# Mutating a minibinder against a PadR family regulator

The target is a DNA-binding transcriptional regulator of the PadR family.

Target sequence: MLELSILGFLYEEPLHGYELKARIQALSGHIRPVSDGALYPAIARLVKAALLEQRTEPGSGAAHRRILSLTETGRTELLARLRNPKDTEITDGQRFFTLLAFLRHLPDRAEQAAVLRRRQSFLDTPSSFFYRDGEPVRAEEAPDVFRQGMLRIARATGAEERAWLDEAIRGLES

Starting binder sequence: GKTVEELDEEDERLQSALYREFTQLQELRKRAGGKYDKEITEMLQEPKAMMEMINLRMAERHQ

A model of the two together, with the target as the first chain:
Amino acid sequence: MLELSILGFLYEEPLHGYELKARIQALSGHIRPVSDGALYPAIARLVKAALLEQRTEPGSGAAHRRILSLTETGRTELLARLRNPKDTEITDGQRFFTLLAFLRHLPDRAEQAAVLRRRQSFLDTPSSFFYRDGEPVRAEEAPDVFRQGMLRIARATGAEERAWLDEAIRGLES
Amino acid sequence: GKTVEELDEEDERLQSALYREFTQLQELRKRAGGKYDKEITEMLQEPKAMMEMINLRMAERHQ
Repeated sequence: MLELSILGFLYEEPLHGYELKARIQALSGHIRPVSDGALYPAIARLVKAALLEQRTEPGSGAAHRRILSLTETGRTELLARLRNPKDTEITDGQRFFTLLAFLRHLPDRAEQAAVLRRRQSFLDTPSSFFYRDGEPVRAEEAPDVFRQGMLRIARATGAEERAWLDEAIRGLES
Repeated sequence: GKTVEELDEEDERLQSALYREFTQLQELRKRAGGKYDKEITEMLQEPKAMMEMINLRMAERHQ
């Protein structure tokens, strides 16, 4: 997901490394900090692959002063990754929400809807965490009111995602 | 001694295999027109649980 986020933000505009880092961290609501030890090796790989280019400003060697931009090959690669996400990007909720942040860059609404339909299909079977022996876990089976809250919140979150997916797909296909 | 990258690649391959099995079962349920919905829904639980476990394992590796 780190590479997708780097490509996605740079698709919009060139950024300094520190601006890119801040935007990637903001995308997760600052829940998952992005270390320099993860970020700058990912940038280096993308530069080596000719998906990014970087320019160091005169008189500065600091990584936060580098201007990063997406190459034409990098723009094509971002669109290819958005069009055909990895399966984990569909099945992992956090990865899927990161994907959503950039899905608007696909010009074809049918392709946008196709990605959403993969997620919708995956959610058609409820999470195993809400079932035991083929039956929904009942709220009164929870050991305390706080565990009941966890079940209720998780189910409400899943219901809202499914409702939004249905609405979004209809809008994209109309 | 595997690297984080090697472990992630293995987990992604396993995730993709499970996702393929999962989607094949969903297609079977759709084509069966409801005839075996209970049985197929039960068959979907194991690959779904395994995918959820793999996603959690990958997330924990990167904390």

None of these binders was made or tested, so all structures and binding effects are computed rather than measured.

## 1. Leu44Met/Glu52Asp

The first candidate changes two residues on the binder's second helix. Leu44 rests against the target's Thr125, while Glu52 hydrogen-bonds to its Ser127 and Ser128. Here Leu44Met/Glu52Asp lowers predicted binding, so the starting design remains the running best.

The variant cannot be placed reliably on the target. Aspartate keeps glutamate's charge but is one carbon shorter and may fall short of the serines, though the more flexible methionine could also be responsible.

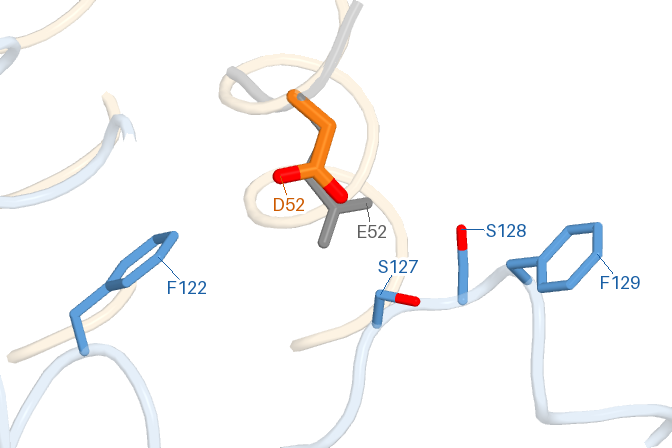
Glu52Asp, with the old side chain in gray, the new one in orange, and the target's Phe122, Ser127, Ser128 and Phe129 in blue. These views use one predicted model apiece and draw its polar contacts as dashes; a bond that most other predictions lack is treated as absent in the text.

## 2. Tyr19Ser/Leu44Ala

Tyr19, on the binder's first helix, lies against the target's Asp87, Thr91 and Phe122, and binder Leu44 meets target Thr125. Put simply, Tyr19Ser/Leu44Ala is predicted to make this binder stick less tightly, and it is dropped.

No dependable binding geometry emerges. Both mutations shrink a large side chain, probably leaving target surface uncovered.

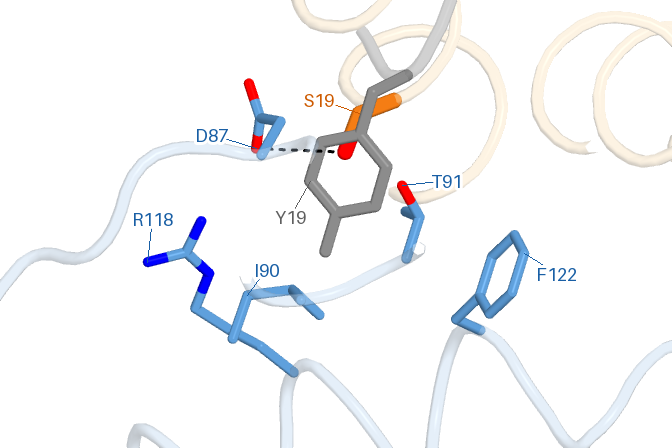
Tyr19Ser beside the target's Asp87, Ile90, Thr91, Arg118 and Phe122.

## 3. Tyr19Asp/Arg29Asn

This candidate replaces the same tyrosine along with binder Arg29, which forms a salt bridge from the first helix to target Asp124. Computed for Tyr19Asp/Arg29Asn: weaker binding to the target. The starting design stays.

The new contacts are uncertain. Losing the ring may hurt as it would with serine, and aspartate adds a negative charge near target Asp87. Neutral asparagine also cannot keep the salt bridge.

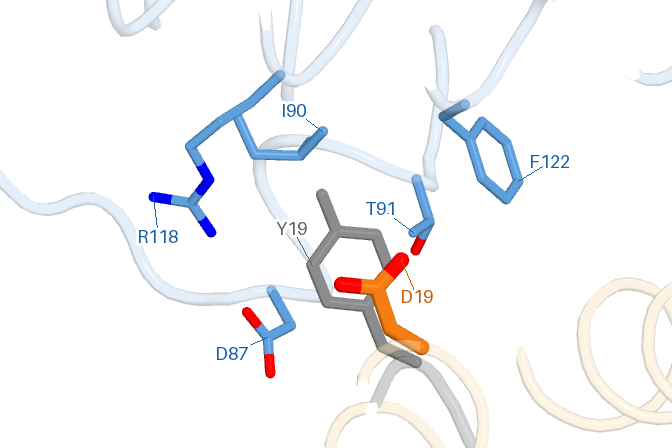
Tyr19Asp laid onto the earlier design's pose, near the target's Asp87, Thr91 and Phe122.

## 4. Gln45Met/His62Asn

On the binder's second helix, Gln45 only grazes the target's Thr125, Ser128 and Tyr131, and His62 makes no lasting contact. Gln45Met/His62Asn is expected to make this a tighter binder than the running best, and both mutations are carried forward.

Met45 now presses against target Tyr131, although binder Asn55 loses a hydrogen bond to target Thr91. A flexible, nonpolar methionine suits an aromatic ring and is the likelier source of the gain, but its effect is not separated from that of Asn62, which still has no steady partner.

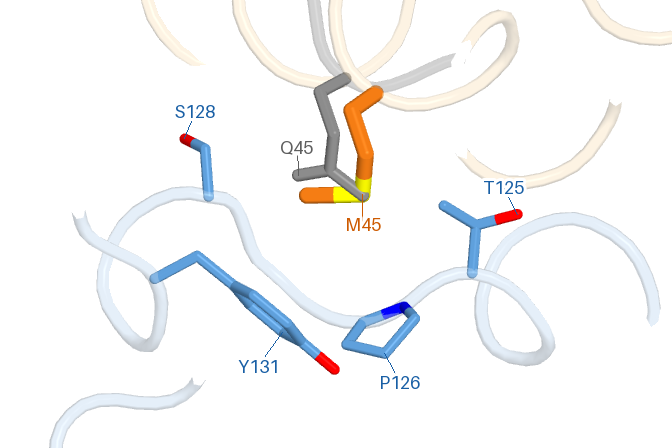
Gln45Met among the target's Thr125, Pro126, Ser128 and Tyr131.

## 5. Gln15Lys/Glu52Gln

Gln15, on the binder's first helix, touches target Thr88 and hydrogen-bonds to target Thr91. Binder Glu52 holds the two target serines. The Gln15Lys/Glu52Gln variant is predicted to lose a great deal of affinity and is set aside.

Its position on the target is unresolved. Lysine cannot accept a hydrogen bond as glutamine can, and a neutral amide at position 52 may hold the serines less well than a carboxylate.

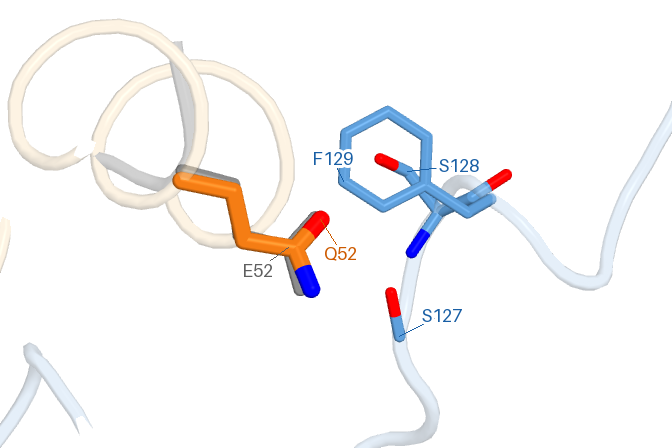
Glu52Gln overlaid on the earlier pose, with the target's Ser127, Ser128 and Phe129.

## 6. Phe22Leu/Glu52Asp

Phe22, on the binder's first helix, sits against the target's Phe122 and Thr125. It changes together with the serine-binding Glu52. Here Phe22Leu/Glu52Asp sharply lowers modelled binding, and the running best stands.

There is no trustworthy complex to inspect. Leucine is hydrophobic but lacks the flat face that may suit target Phe122. Glu52Asp has now appeared in two losses, though never alone.

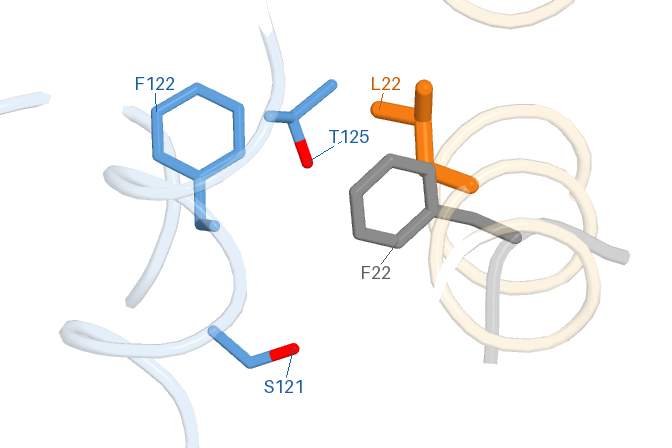
Phe22Leu next to the target's Ser121, Phe122 and Thr125.

## 7. Met45Val/Leu56Ile

Met45 and Leu56, on the binder's second helix, lean on the target's Tyr131 and Phe129, respectively. In short, Met45Val/Leu56Ile is predicted to loosen the binder's hold, and neither mutation is kept.

The binding arrangement is unclear. Both new side chains branch close to the backbone, which helices tend to disfavor, and valine may be too short to reach the tyrosine.

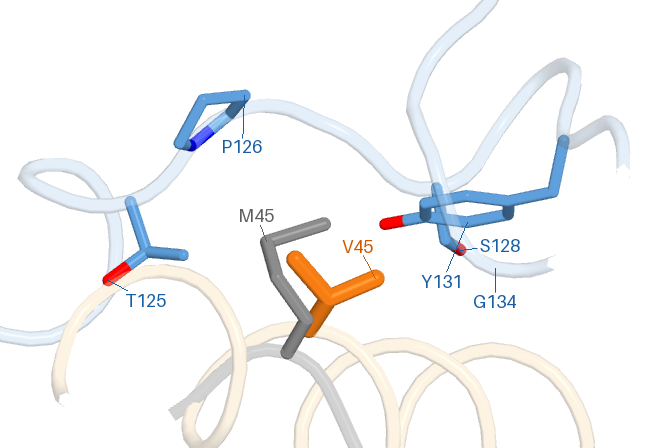
Met45Val with the target's Thr125, Pro126, Ser128 and Tyr131.

## 8. Glu12Lys/Glu52Tyr

Glu12, on the binder's first helix, touches target Thr88 and forms a salt bridge with target Arg95. Binder Glu52 bonds to the serine pair. Computed for Glu12Lys/Glu52Tyr: much weaker binding. The candidate is discarded.

With no reliable placement, the cause can only be inferred. Lysine may be repelled by the target's Arg95 and Lys86, while tyrosine may be too bulky for the serine loop.

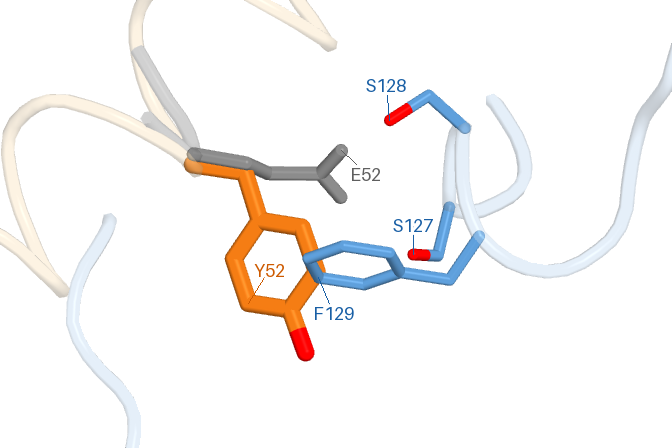
Glu52Tyr superimposed on the earlier pose, beside the target's Ser127, Ser128 and Phe129.

## 9. Glu12Arg/Lys48Gln

Binder Glu12, the partner of target Arg95, now changes along with Lys48 on the second helix. That lysine lies against the target's Phe122 and Thr125 and hydrogen-bonds to their backbone. Glu12Arg/Lys48Gln is expected to give a far looser binder than the running best, which stays.

The new contacts cannot be established. Arginine brings the same charge reversal as lysine at position 12, and the shorter, neutral Gln48 may engage the target backbone poorly.

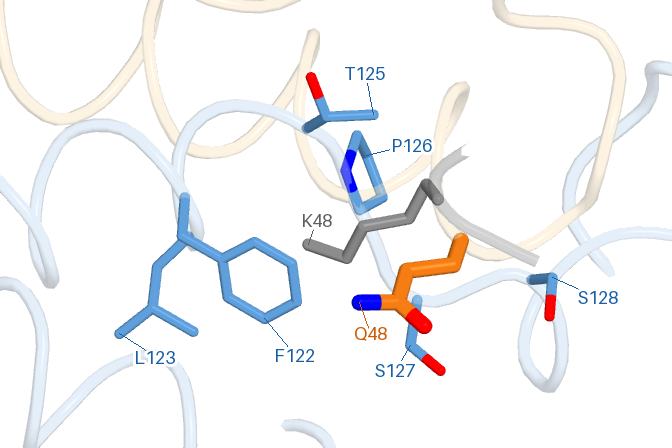
Lys48Gln laid onto the earlier pose, near the target's Phe122, Thr125 and Pro126.

## 10. Gln15Ser/Ser16His

Binder Gln15 contacts the target's Thr88 and Thr91, and its neighbor Ser16 hydrogen-bonds to target Asp87. The Gln15Ser/Ser16His variant suffers a large loss of predicted affinity and goes no further.

No convincing fit is found. Serine may be too short to span the threonines, while histidine may crowd a spot that held a small residue.

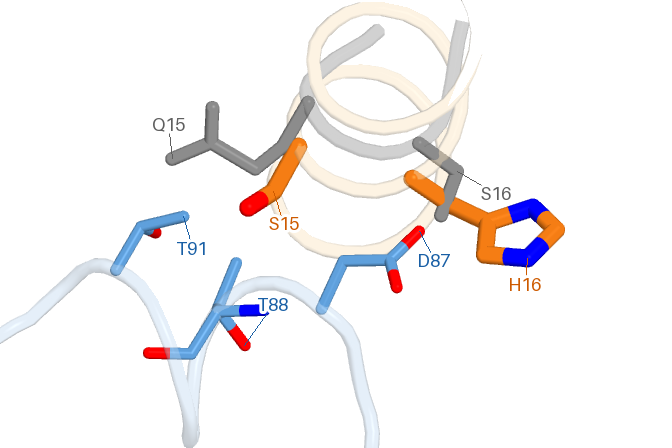
Gln15Ser/Ser16His overlaid on the earlier pose, with the target's Asp87, Thr88 and Thr91.

## 11. Glu5His/Phe22Arg

Glu5, early in the binder's first helix, just brushes target Arg45, whereas binder Phe22 rests on the target's Phe122 and Thr125. Here Glu5His/Phe22Arg greatly reduces computed binding, and the running best is unchanged.

The bound structure is uncertain. Arginine is the stronger suspect, since it puts a charge where two nonpolar rings met.

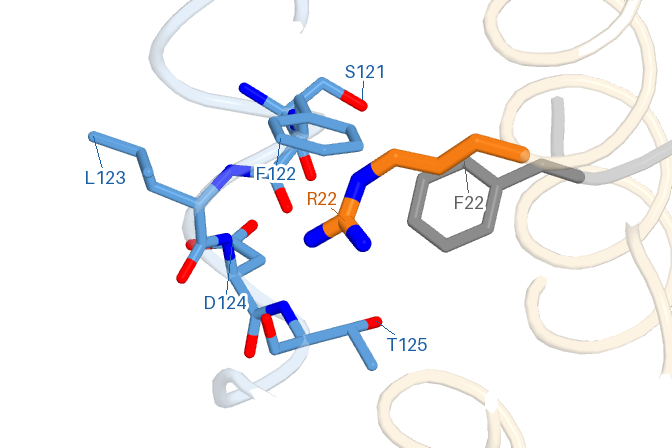
Phe22Arg superimposed on the earlier pose, along target residues Ser121 to Thr125.

## 12. Leu14Glu/Glu21Ala

Neither Leu14 nor Glu21, both on the binder's first helix, keeps contact with the target. Put simply, Leu14Glu/Glu21Ala is predicted to make the binder stick far less tightly, and it is dropped.

The variant has no reliable placement, and target contacts do not explain the loss. One possibility is that a charge in place of leucine disturbs the binder's own fold.

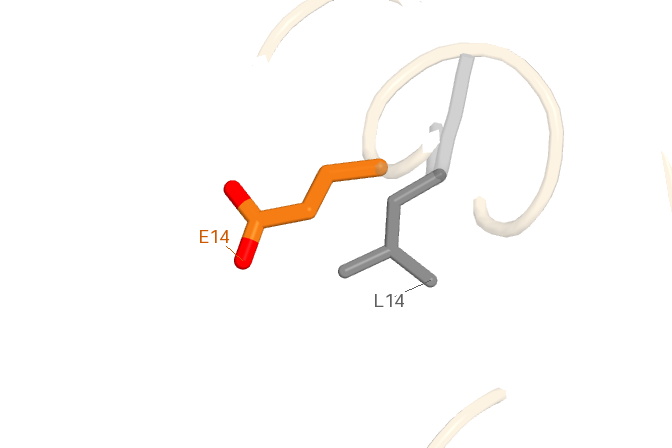
Leu14Glu laid onto the earlier pose, with no target residue close enough to draw.

## 13. Glu12Asp/Gln15His

Binder Glu12 pairs with target Arg95, binder Gln15 hydrogen-bonds to target Thr91, and both touch target Thr88. Computed for Glu12Asp/Gln15His: much tighter binding. This candidate becomes the running best.

His15 keeps the hydrogen bond and nestles against the target's Asp87, Thr88 and Thr91. Asp12 gives up the salt bridge and only skims the target's Lys86 and Thr88. Elsewhere, binder Thr41 meets target Pro126, and binder Asn55 regains its bond to target Thr91. Binder Ser16 loses its bond to target Asp87, and binder Glu52 loses its packing against target Ser127 and its bond to the backbone of target Ser128.

Histidine plausibly helps by combining a polar group with a flat packing surface, which neither lysine nor serine offers. The credit cannot be divided, however, between it and Asp12.

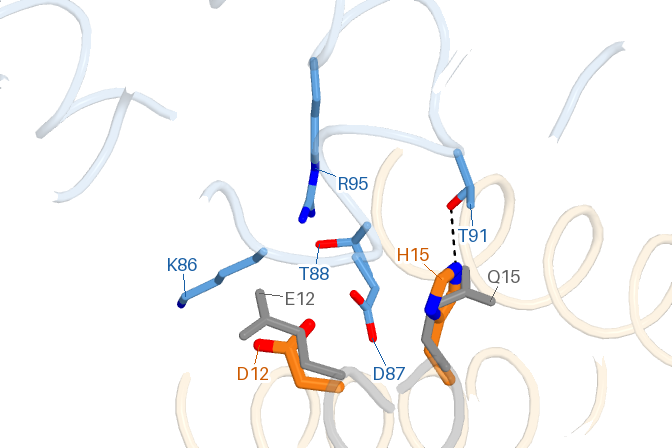
Glu12Asp/Gln15His with the target's Lys86, Asp87, Thr88, Thr91 and Arg95.

## 14. Arg31Ala/Pro47Leu

Arg31 sits on the binder's first helix and Pro47 within its second, neither in steady contact with the target. Arg31Ala/Pro47Leu is expected to give a tighter binder than the running best, and both mutations are kept.

The new residues also lack lasting contacts, but binder Met45 takes over from Thr41 in packing against target Pro126. The benefit is probably indirect. Proline interrupts a helix's backbone hydrogen bonds, whereas leucine and alanine both favor helices, so either mutation may steady the scaffold.

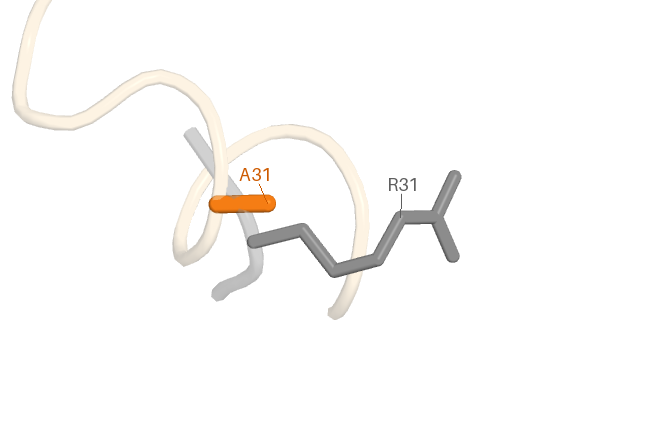
Arg31Ala, with no target residue near enough to show.

## 15. Asp12Leu/Glu52Pro

Binder Asp12 lightly touches the target's Lys86 and Thr88, and binder Glu52 now only grazes target Ser127. The Asp12Leu/Glu52Pro variant is predicted to lose much of its affinity and is set aside.

Its geometry is unresolved, and such faint contacts hardly explain the drop. Proline may kink the second helix, while leucine removes a negative charge near the target's basic residues.

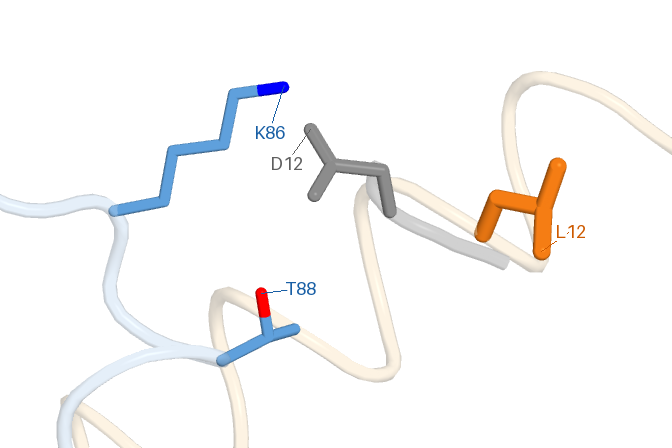
Asp12Leu overlaid on the earlier pose, beside the target's Lys86 and Thr88.

## 16. Asp12Lys/Met45Ser

Binder Asp12 sits at the fringe of target Lys86, while binder Met45 by now covers the target's Thr125, Pro126, Ser128 and Tyr131. Here Asp12Lys/Met45Ser steeply lowers predicted binding, so the running best stands.

No dependable complex results. Serine is probably too small and polar to replace methionine, and a positive charge at position 12 again accompanies a large loss.

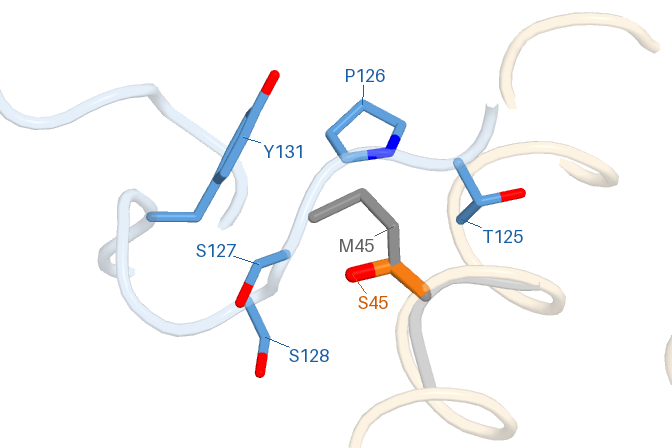
Met45Ser superimposed on the earlier pose, with the target's Thr125, Pro126, Ser128 and Tyr131.

## 17. Ser16Pro/Phe22Trp

Binder Ser16 now makes only glancing contact with target Asp87, and binder Phe22 still lies against the target's Phe122 and Thr125. In plain terms, Ser16Pro/Phe22Trp is predicted to make the binder hold on far less tightly, and it is discarded.

The new contacts are unknown. Proline may disrupt the first helix, and tryptophan may be too large for the phenylalanine's place. Either could account for the loss.

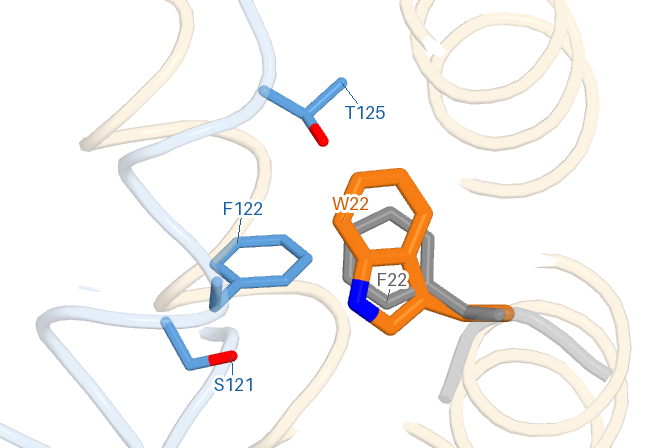
Phe22Trp laid onto the earlier pose, near the target's Ser121, Phe122 and Thr125.

## The final design

The best design overall is candidate 14, which carries Glu12Asp/Gln15His/Arg31Ala/Gln45Met/Pro47Leu/His62Asn. It is predicted to bind far more tightly than the starting design, and its interface is modelled with confidence.

Final binder sequence: GKTVEELDEEDDRLHSALYREFTQLQELRKAAGGKYDKEITEMLMELKAMMEMINLRMAERNQ

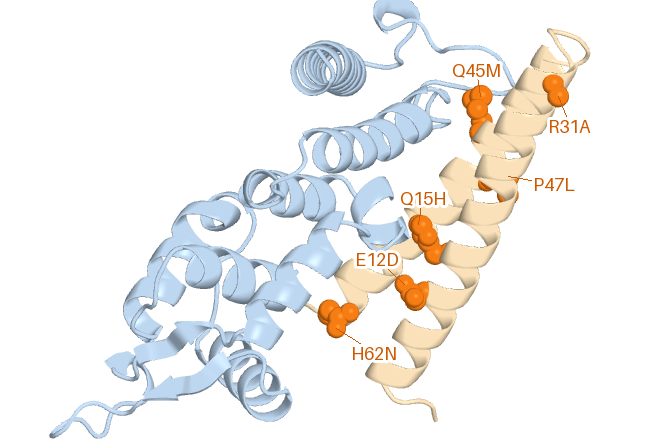
The whole final complex, with the target in pale blue, the binder in pale orange and the side chains that differ from the start as orange spheres.

## What this target wants from a binder

Every candidate changes two residues, so preferences at single positions are inferences.

On the binder's first helix, the predictions favor a row of rings: His15 against the target's Asp87, Thr88 and Thr91, Tyr19 against its Asp87 and Thr91, and Phe22 against its Phe122 and Thr125. Binder Gln26, never varied, adds hydrogen bonds to target Ser121.

On the second helix, they favor long nonpolar side chains, with Leu44 on target Thr125 and Met45 across the target loop from Thr125 to Tyr131, plus Lys48 to bond with the target backbone. The binder's unvaried Met51 covers target Phe122, and its Asn55 bonds to target Thr91. In the final model, binder Asn62 also makes a backbone hydrogen bond to target Arg32.

The predictions favor keeping an acidic residue at binder position 12, even without a salt bridge, and glutamate at 52, although its contacts fade. They disfavor positive charge at 12, 15 or 22, small replacements at 15, 19 or 45, and proline within either helix. Residues away from the interface also appear to matter, so the favored binder keeps nonpolar Leu14 and uses helix-friendly residues such as Ala31 and Leu47.